The surface this binder covers is a groove lined with aromatic and acidic side chains, together with the loops along its rim. It belongs to the GH16 domain of beta-glucanase from Acetivibrio thermocellus.

The target sequence: EAATVVNTPFVAVFSNFDSSQWEKADWANGSVFNCVWKPSQVTFSNGKMILTLDREYGGSYPYKSGEYRSKSFFGYGYYEVRMKAAKNVGIVSSFFTYTGPSDNNPWDEIDIEFLGKDTTKAQFNWYKNEVGGNEYLHNLGFDASQDFHTYGFEWRPDYIDFYVDGKKVYRGTRNIPVTPGKIMMNLWPGKGVDEWLGRYDGRTPLQAEYEYVKYYPNGVP

The starting minibinder, 66 residues long: MRHYQETGEEPRIVEVEGKKYRGTVVQDYPHLLARVLLPSPDPDYDLYYWLNLDTGESFYTLVPKR

Computed backbone of the complex, before any changes:
Amino acid sequence: EAATVVNTPFVAVFSNFDSSQWEKADWANGSVFNCVWKPSQVTFSNGKMILTLDREYGGSYPYKSGEYRSKSFFGYGYYEVRMKAAKNVGIVSSFFTYTGPSDNNPWDEIDIEFLGKDTTKAQFNWYKNEVGGNEYLHNLGFDASQDFHTYGFEWRPDYIDFYVDGKKVYRGTRNIPVTPGKIMMNLWPGKGVDEWLGRYDGRTPLQAEYEYVKYYPNGVP
Amino acid sequence: MRHYQETGEEPRIVEVEGKKYRGTVVQDYPHLLARVLLPSPDPDYDLYYWLNLDTGESFYTLVPKR
């Protein structure tokens, strides 16, 4: 199977489930993810994709939630999402790129993560060849759970610039990923990571909402 | 955050260039893989061979030691 790497502008406005370009995960990652991904937890309403964290009865995990992931791969370029994060101790709302062994690739990843214990901050991070440790916790100046904002990053061979509401807010220059990955969004409760996320208290339903994802290979338009 | 993990199931026998190894079974959805640690060409790195158990494709990674 030949991987398709997108090299033109890509725009996904979340009016419906576009199965030609996206897939809904239907498995459990394990480890720190204390949920099973279920397609039922990825829904589309009023121009928004909604990821819902909810109780799961009778399964191997106490919670179910959603992960939405591109079928195509994306490399260097500018990535932008418009979203409203979920607020609650012990959870993460995310926008990231990922590739790994299932794609016949080393693990490369670029993250924007909202830690539900304090949605006035966004955590930036990235991994090259499994090596992470690039966490940067950015003060937003607003609460990401109260309204939609735009977030993004421009990924180039020597740097990643992170953006909030169209403004560059942080540049990473160490150990920059090289491998094109899939665009992904998920919402999940943590297990075994209380020091990072706080202890998830079991509140459901919780929702993260996304209006669009855009990718521009030639940089910030 | 990493999407793959070792499954804990019994190692799978994997043949790499005519020699048999015990591969650690790894789940990186949607695929199941066997990962084999090989002698490394560089003491600062681990060399891994990966076999996708669903597709039969294979590849190598050279990972900095932690």

All structures and binding outcomes here are computed predictions, not measurements. Each design changes the binder and is compared with the baseline, the best design so far.

Take E9K, P30D and L33F. Binder E9 has no steady partner, P30 grazes target S102, and L33 rests on target P101. True or false: this design and the start bind about equally? False; predicted binding is far worse. Binder D30 reaches target W27 and binder F33 adds S102, while binder H3 loses its hydrogen bond to target E67. No single change can be blamed.

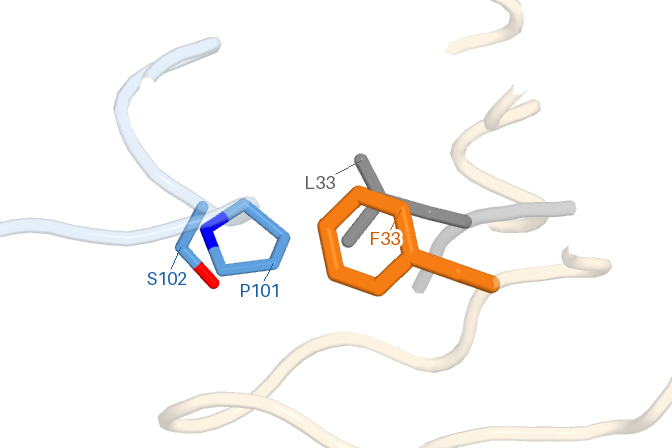
L33F beside target P101 and S102, with the old side chain gray, the new orange and the target blue. Throughout, dashed lines are the polar contacts of just the one model drawn; a bond that most other predictions lack is treated as absent in the text.

Binder H3 touches target N29, F96 and Y98 and hydrogen-bonds to E67; binder H31 meets target S102, and E57 hydrogen-bonds to target N104. Where does a design with H3F, H31Q and E57K land? Below the baseline in predicted binding. Binder F3 moves to target S31, V32, F33 and W107, Q31 keeps its partner, and K57 loses the bond. Lost polar contacts may contribute.

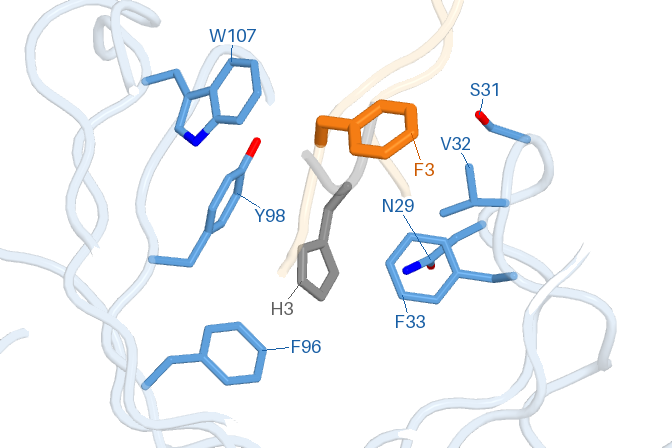
H3F among target S31, V32, F33, F96, Y98 and W107.

Now combine H3F and E57K with E17N, at a position without steady target contact. Would you expect this to improve or spoil binding? It seems to do neither in the prediction, so the baseline stays. This time binder F3 lies against target E67, F96, Y98 and M184, K57 touches target N104, and N17 stays clear. New backbone hydrogen bonds from binder M1 and R2 may offset the lost side-chain ones.

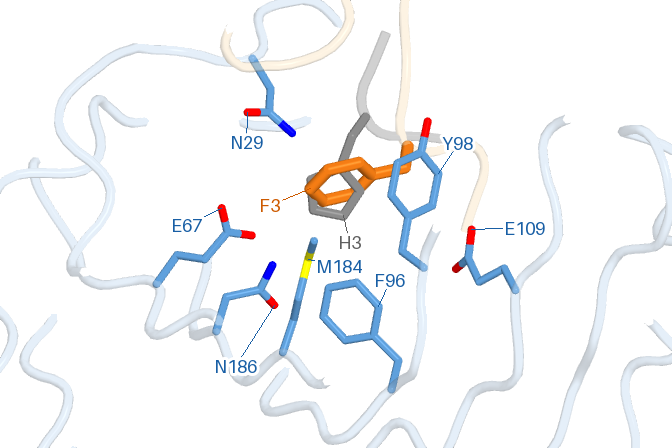
H3F with target E67, F96, Y98 and M184.

Consider H3F, Y29G and P30D. Binder H3 sits by target F96 and Y98, Y29 leans on target W27 and A28, and P30 skims target S102. Does binding rise, fall or hold? It is predicted to rise slightly, and all three changes carry forward. Binder F3 keeps those aromatic partners, G29 makes little contact, and D30 meets target W27, which may compensate for the missing tyrosine.

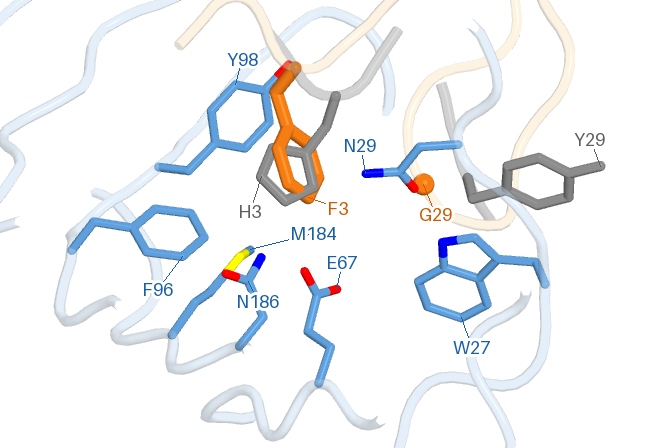
H3F and Y29G near target W27, F96 and Y98.

Binder M1 nestles among target V32, F33, W188 and W196, D28 hydrogen-bonds to target Y98 and S102, and D30 touches target W27. Are M1Q, D28T and D30V harmful or helpful? Very harmful, by prediction. The binder has no reliable placement, so there are no new contacts to interpret.

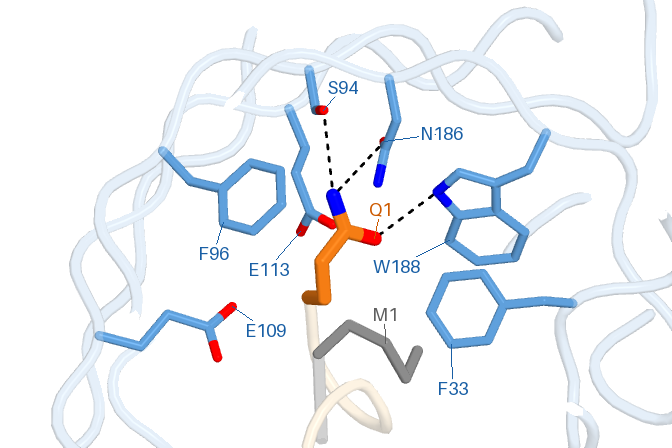
M1Q with target F33, F96, E109, E113 and W188.

Next come F3V, V63T and P64L, where the old residues touch target F96 and Y98, E130, and V131 respectively. Is it true that binding stays about equal? No, it is computed to be far worse. Binder V3 keeps only target Y98, L64 leaves target V131, and Q5 loses hydrogen bonds to the target backbone. A new bond from binder T63 to target N129 apparently cannot make up the difference.

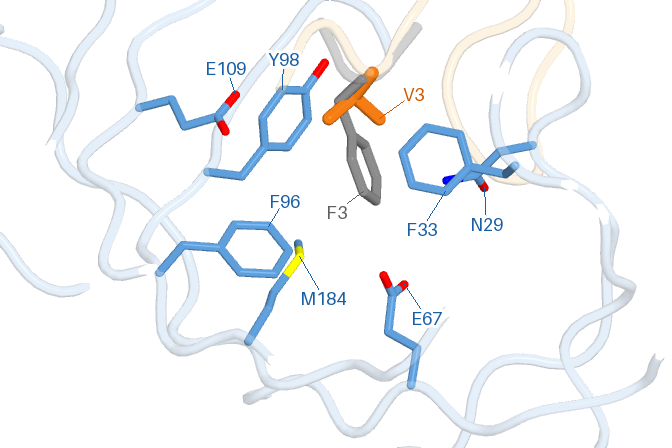
F3V with target F33, F96 and Y98.

Binder L33 rests on target P101. Where does L33F alone land? Far below the baseline in modelled binding. The ring touches target P101 and S102, but binder M1 loses target V32 and W188, and R2 loses target W107. The extra bulk probably shifts the binder, disturbing contacts elsewhere.

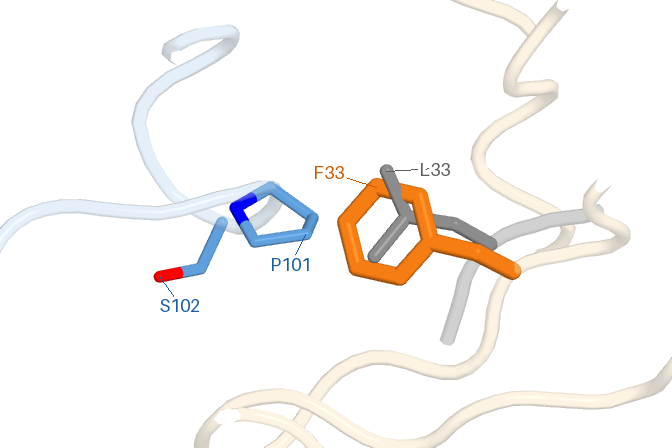
L33F beside target P101 and S102.

Binder F59 lies against target P101, N104 and N105. Can you tell whether F59W improves or spoils binding? It is predicted to spoil it badly, leaving no dependable bound arrangement. Perhaps the larger double ring cannot fit against this loop.

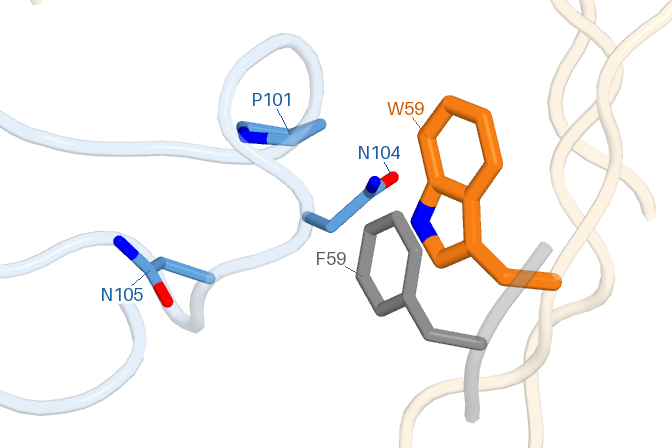
F59W with target P101, N104 and N105.

Consider M1V, F59Q and R66N. Binder M1 occupies the hydrophobic patch around target W188, F59 covers the target's P101 loop, and R66 hydrogen-bonds to the backbone of target E130. Is binding raised, lowered or preserved? Greatly lowered, the prediction says. Binder V1 loses target V32, Q59 bonds to the target's P101 backbone but leaves N105, and N66 makes only glancing contact. Reduced nonpolar coverage is a plausible cause.

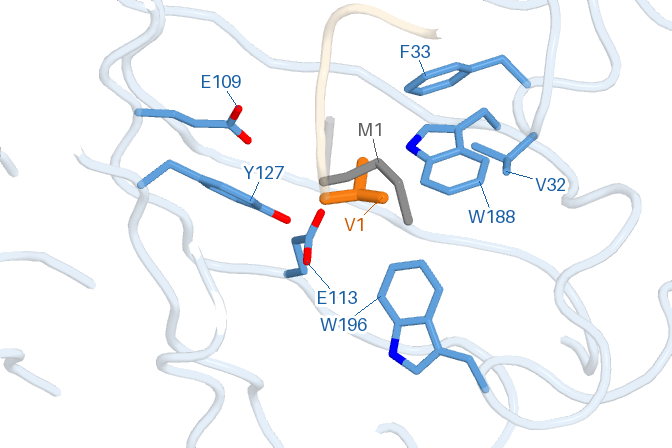
M1V among target V32, F33, W188 and W196.

Binder E57 hydrogen-bonds to target N104. Is E57L harmful or helpful? Slightly helpful to predicted binding, and it joins the baseline. Leucine lies against target E1 and N104, while binder D30 gains a salt bridge to target R69. In this setting, those contacts seem to repay the lost bond.

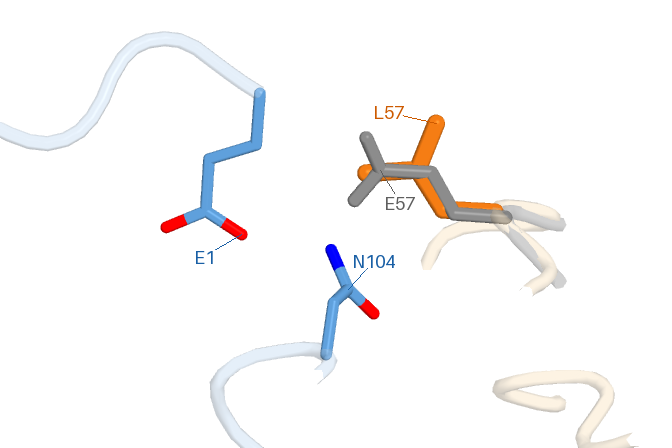
E57L beside target E1 and N104.

Try M1L, W50V and F59Y. Binder M1 touches target F33, W188 and W196, while W50 and F59 share target P101. True or false: binding holds about level? False; it is expected to be far worse, and the binder finds no convincing position. Disturbing both patches may be too much, though the changes cannot be separated.

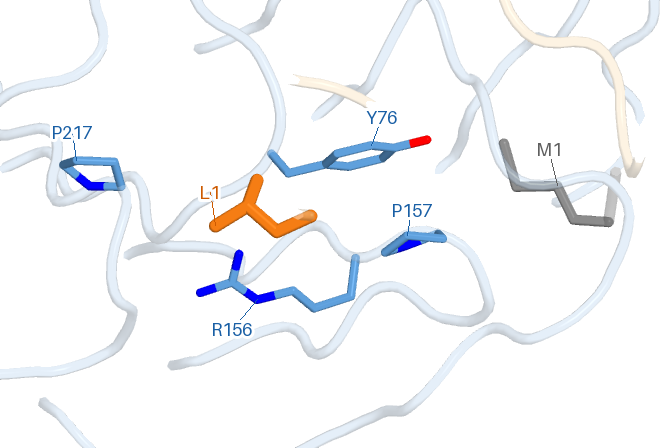
M1L, with the old binder laid onto the new pose, near target Y76, R156, P157 and P217.

In the baseline, binder F3 now touches target S31, F33 and W107, G29 brushes target W27 and N29, and L57 meets target E1 and N104. Where do the reversions F3H, G29Y and L57E land? Above the baseline in predicted binding, and all are kept. Binder H3 hydrogen-bonds to target N29 and E67, Y29 spreads across target W27, R69, Y98 and M184, and E57 regains its bond to target N104. Restored hydrogen bonds and aromatic contact probably help together.

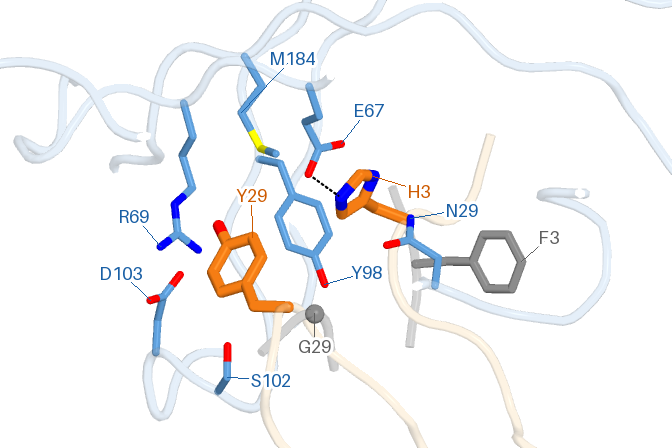
F3H and G29Y with target N29, E67, R69, Y98 and M184.

Binder Q27 touches target N29, Y29 fills the site just described, and P64 meets target V131. Would you say Q27I, Y29L and P64K improve or spoil binding? They spoil it severely in the prediction. No trustworthy placement emerges, so contacts cannot tell us which change matters.

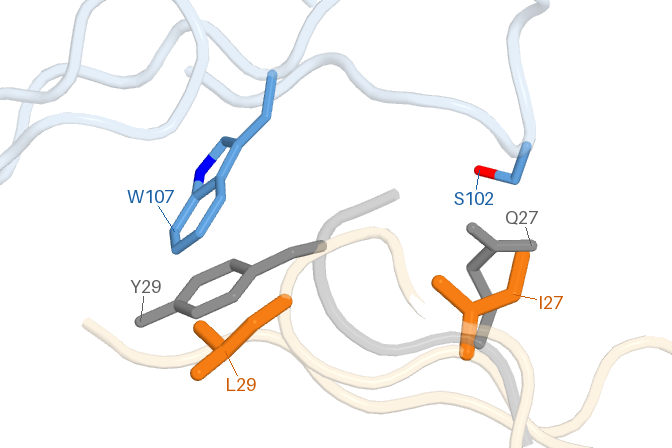
Y29L and Q27I, with the old binder laid onto the new pose, near target S102 and W107.

Consider Y4F, L32P and E57K. Binder Y4 touches target P101 and W107 and hydrogen-bonds to E130; binder L32 has no steady partner, and E57 bonds to target N104. Does binding rise, fall or hold? Computed binding falls sharply. Binder F4 and K57 keep their neighbours but lose the hydrogen bonds. P32 still makes no steady contact, but proline lacks a backbone NH and may distort its strand.

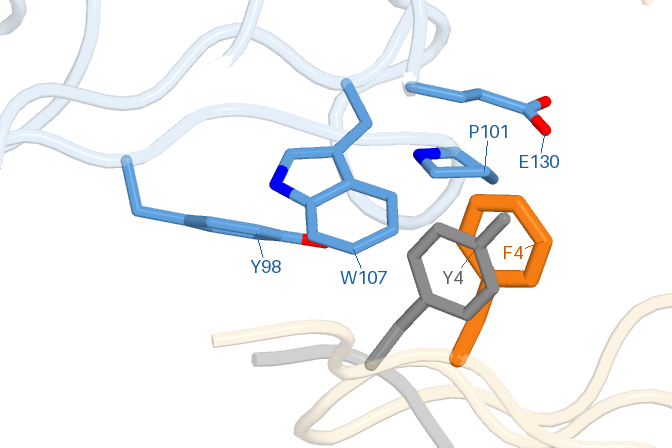
Y4F with target Y98, P101, W107 and E130.

Binder H3 bonds to target N29 and E67, Q5 lies along the target loop around S31, and L33 meets target P101 and S102. Are H3F, Q5R and L33F harmful or helpful? Strongly harmful, as modelled. Binder F3 keeps its aromatic neighbours without the bonds, R5 touches only target S31, and binder F33 keeps leucine's partners. L33F is a suspect, given its earlier result alone.

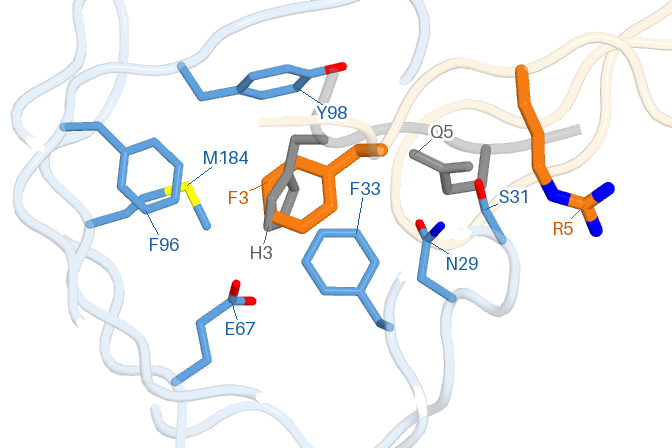
H3F and Q5R with target N29, S31, F33, E67 and Y98.

Binder V63 rests against target E130, and V63I adds just one carbon. True or false: binding is about equal? False; it is predicted to be worse. Isoleucine keeps the same partner, so local contacts do not explain this. Farther away, binder H3 loses a bond to target N29 and Y29 leaves target R69, suggesting a shift in seating.

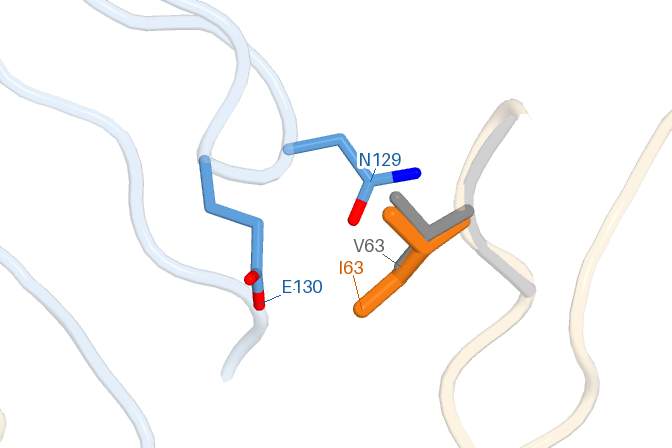
V63I beside target N129 and E130.

Binder D28 touches target P101 and hydrogen-bonds to Y98 and to both the side chain and backbone of S102. Where does D28S land? Far below the baseline in predicted binding. Serine reaches only target S102, bonding to its backbone. It is probably too short to span the groups that the carboxylate links.

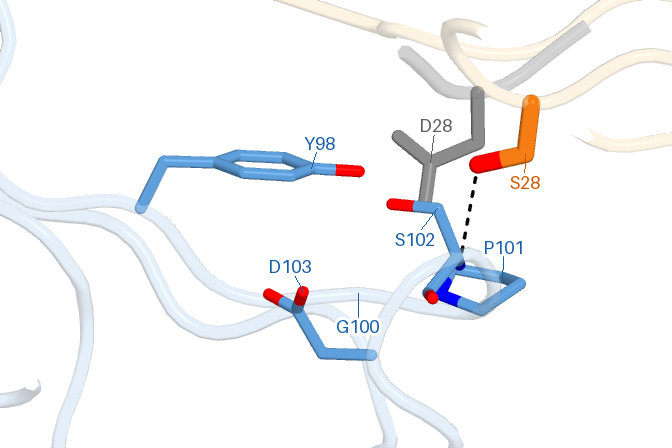
D28S with target Y98, P101 and S102.

Binder H3 bonds to target N29 and E67, D30 touches target W27, and E57 bonds to target N104. Do you expect H3F, D30P and E57K to improve or spoil binding? They are predicted to spoil it greatly. Binder F3 moves to target S31 and W107, P30 and K57 make only faint contact, and M1 loses much of its hydrophobic patch. The binder's N-terminus appears to be unseated, though no single change is isolated.

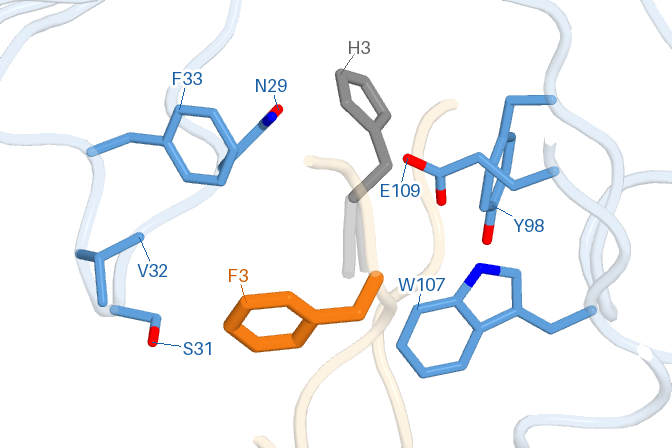
H3F among target N29, S31, F33, Y98 and W107.

The best design overall is the one produced by F3H, G29Y and L57E: MRHYQETGEEPRIVEVEGKKYRGTVVQDYDHLLARVLLPSPDPDYDLYYWLNLDTGESFYTLVPKR

It differs from the start only by P30D, yet its predicted binding is far better. Aspartate touches target W27, and replacing rigid proline may let neighbouring binder Y29 settle against target R69, Y98 and M184.

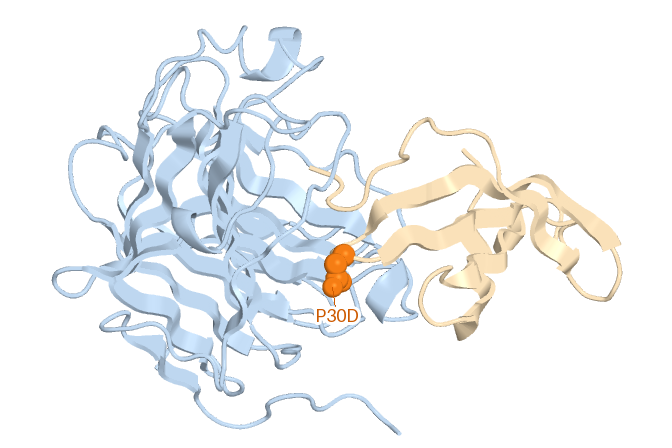
The final complex, with the target pale blue, the binder pale orange and the P30D side chain as orange spheres.

What, then, does this target want? In the groove, the predictions favor binder M1, flexible and nonpolar, against target F33, W188 and W196. They lean toward histidine at binder position 3, which combines ring contact with hydrogen bonds, although phenylalanine is tolerated in some combinations. Binder Y4 and Q5 add polar contacts, but neither is tested alone.

Along the rim, they favor binder D28 bridging target Y98 and S102, followed by aromatic Y29 and aspartate rather than proline at position 30. Binder L33, W50 and F59 supply nonpolar cover for target P101, while position 57 accepts glutamate or leucine beside target N104. They argue against shortening binder D28 and against enlarging L33, F59 or V63, where even conservative changes lower predicted binding.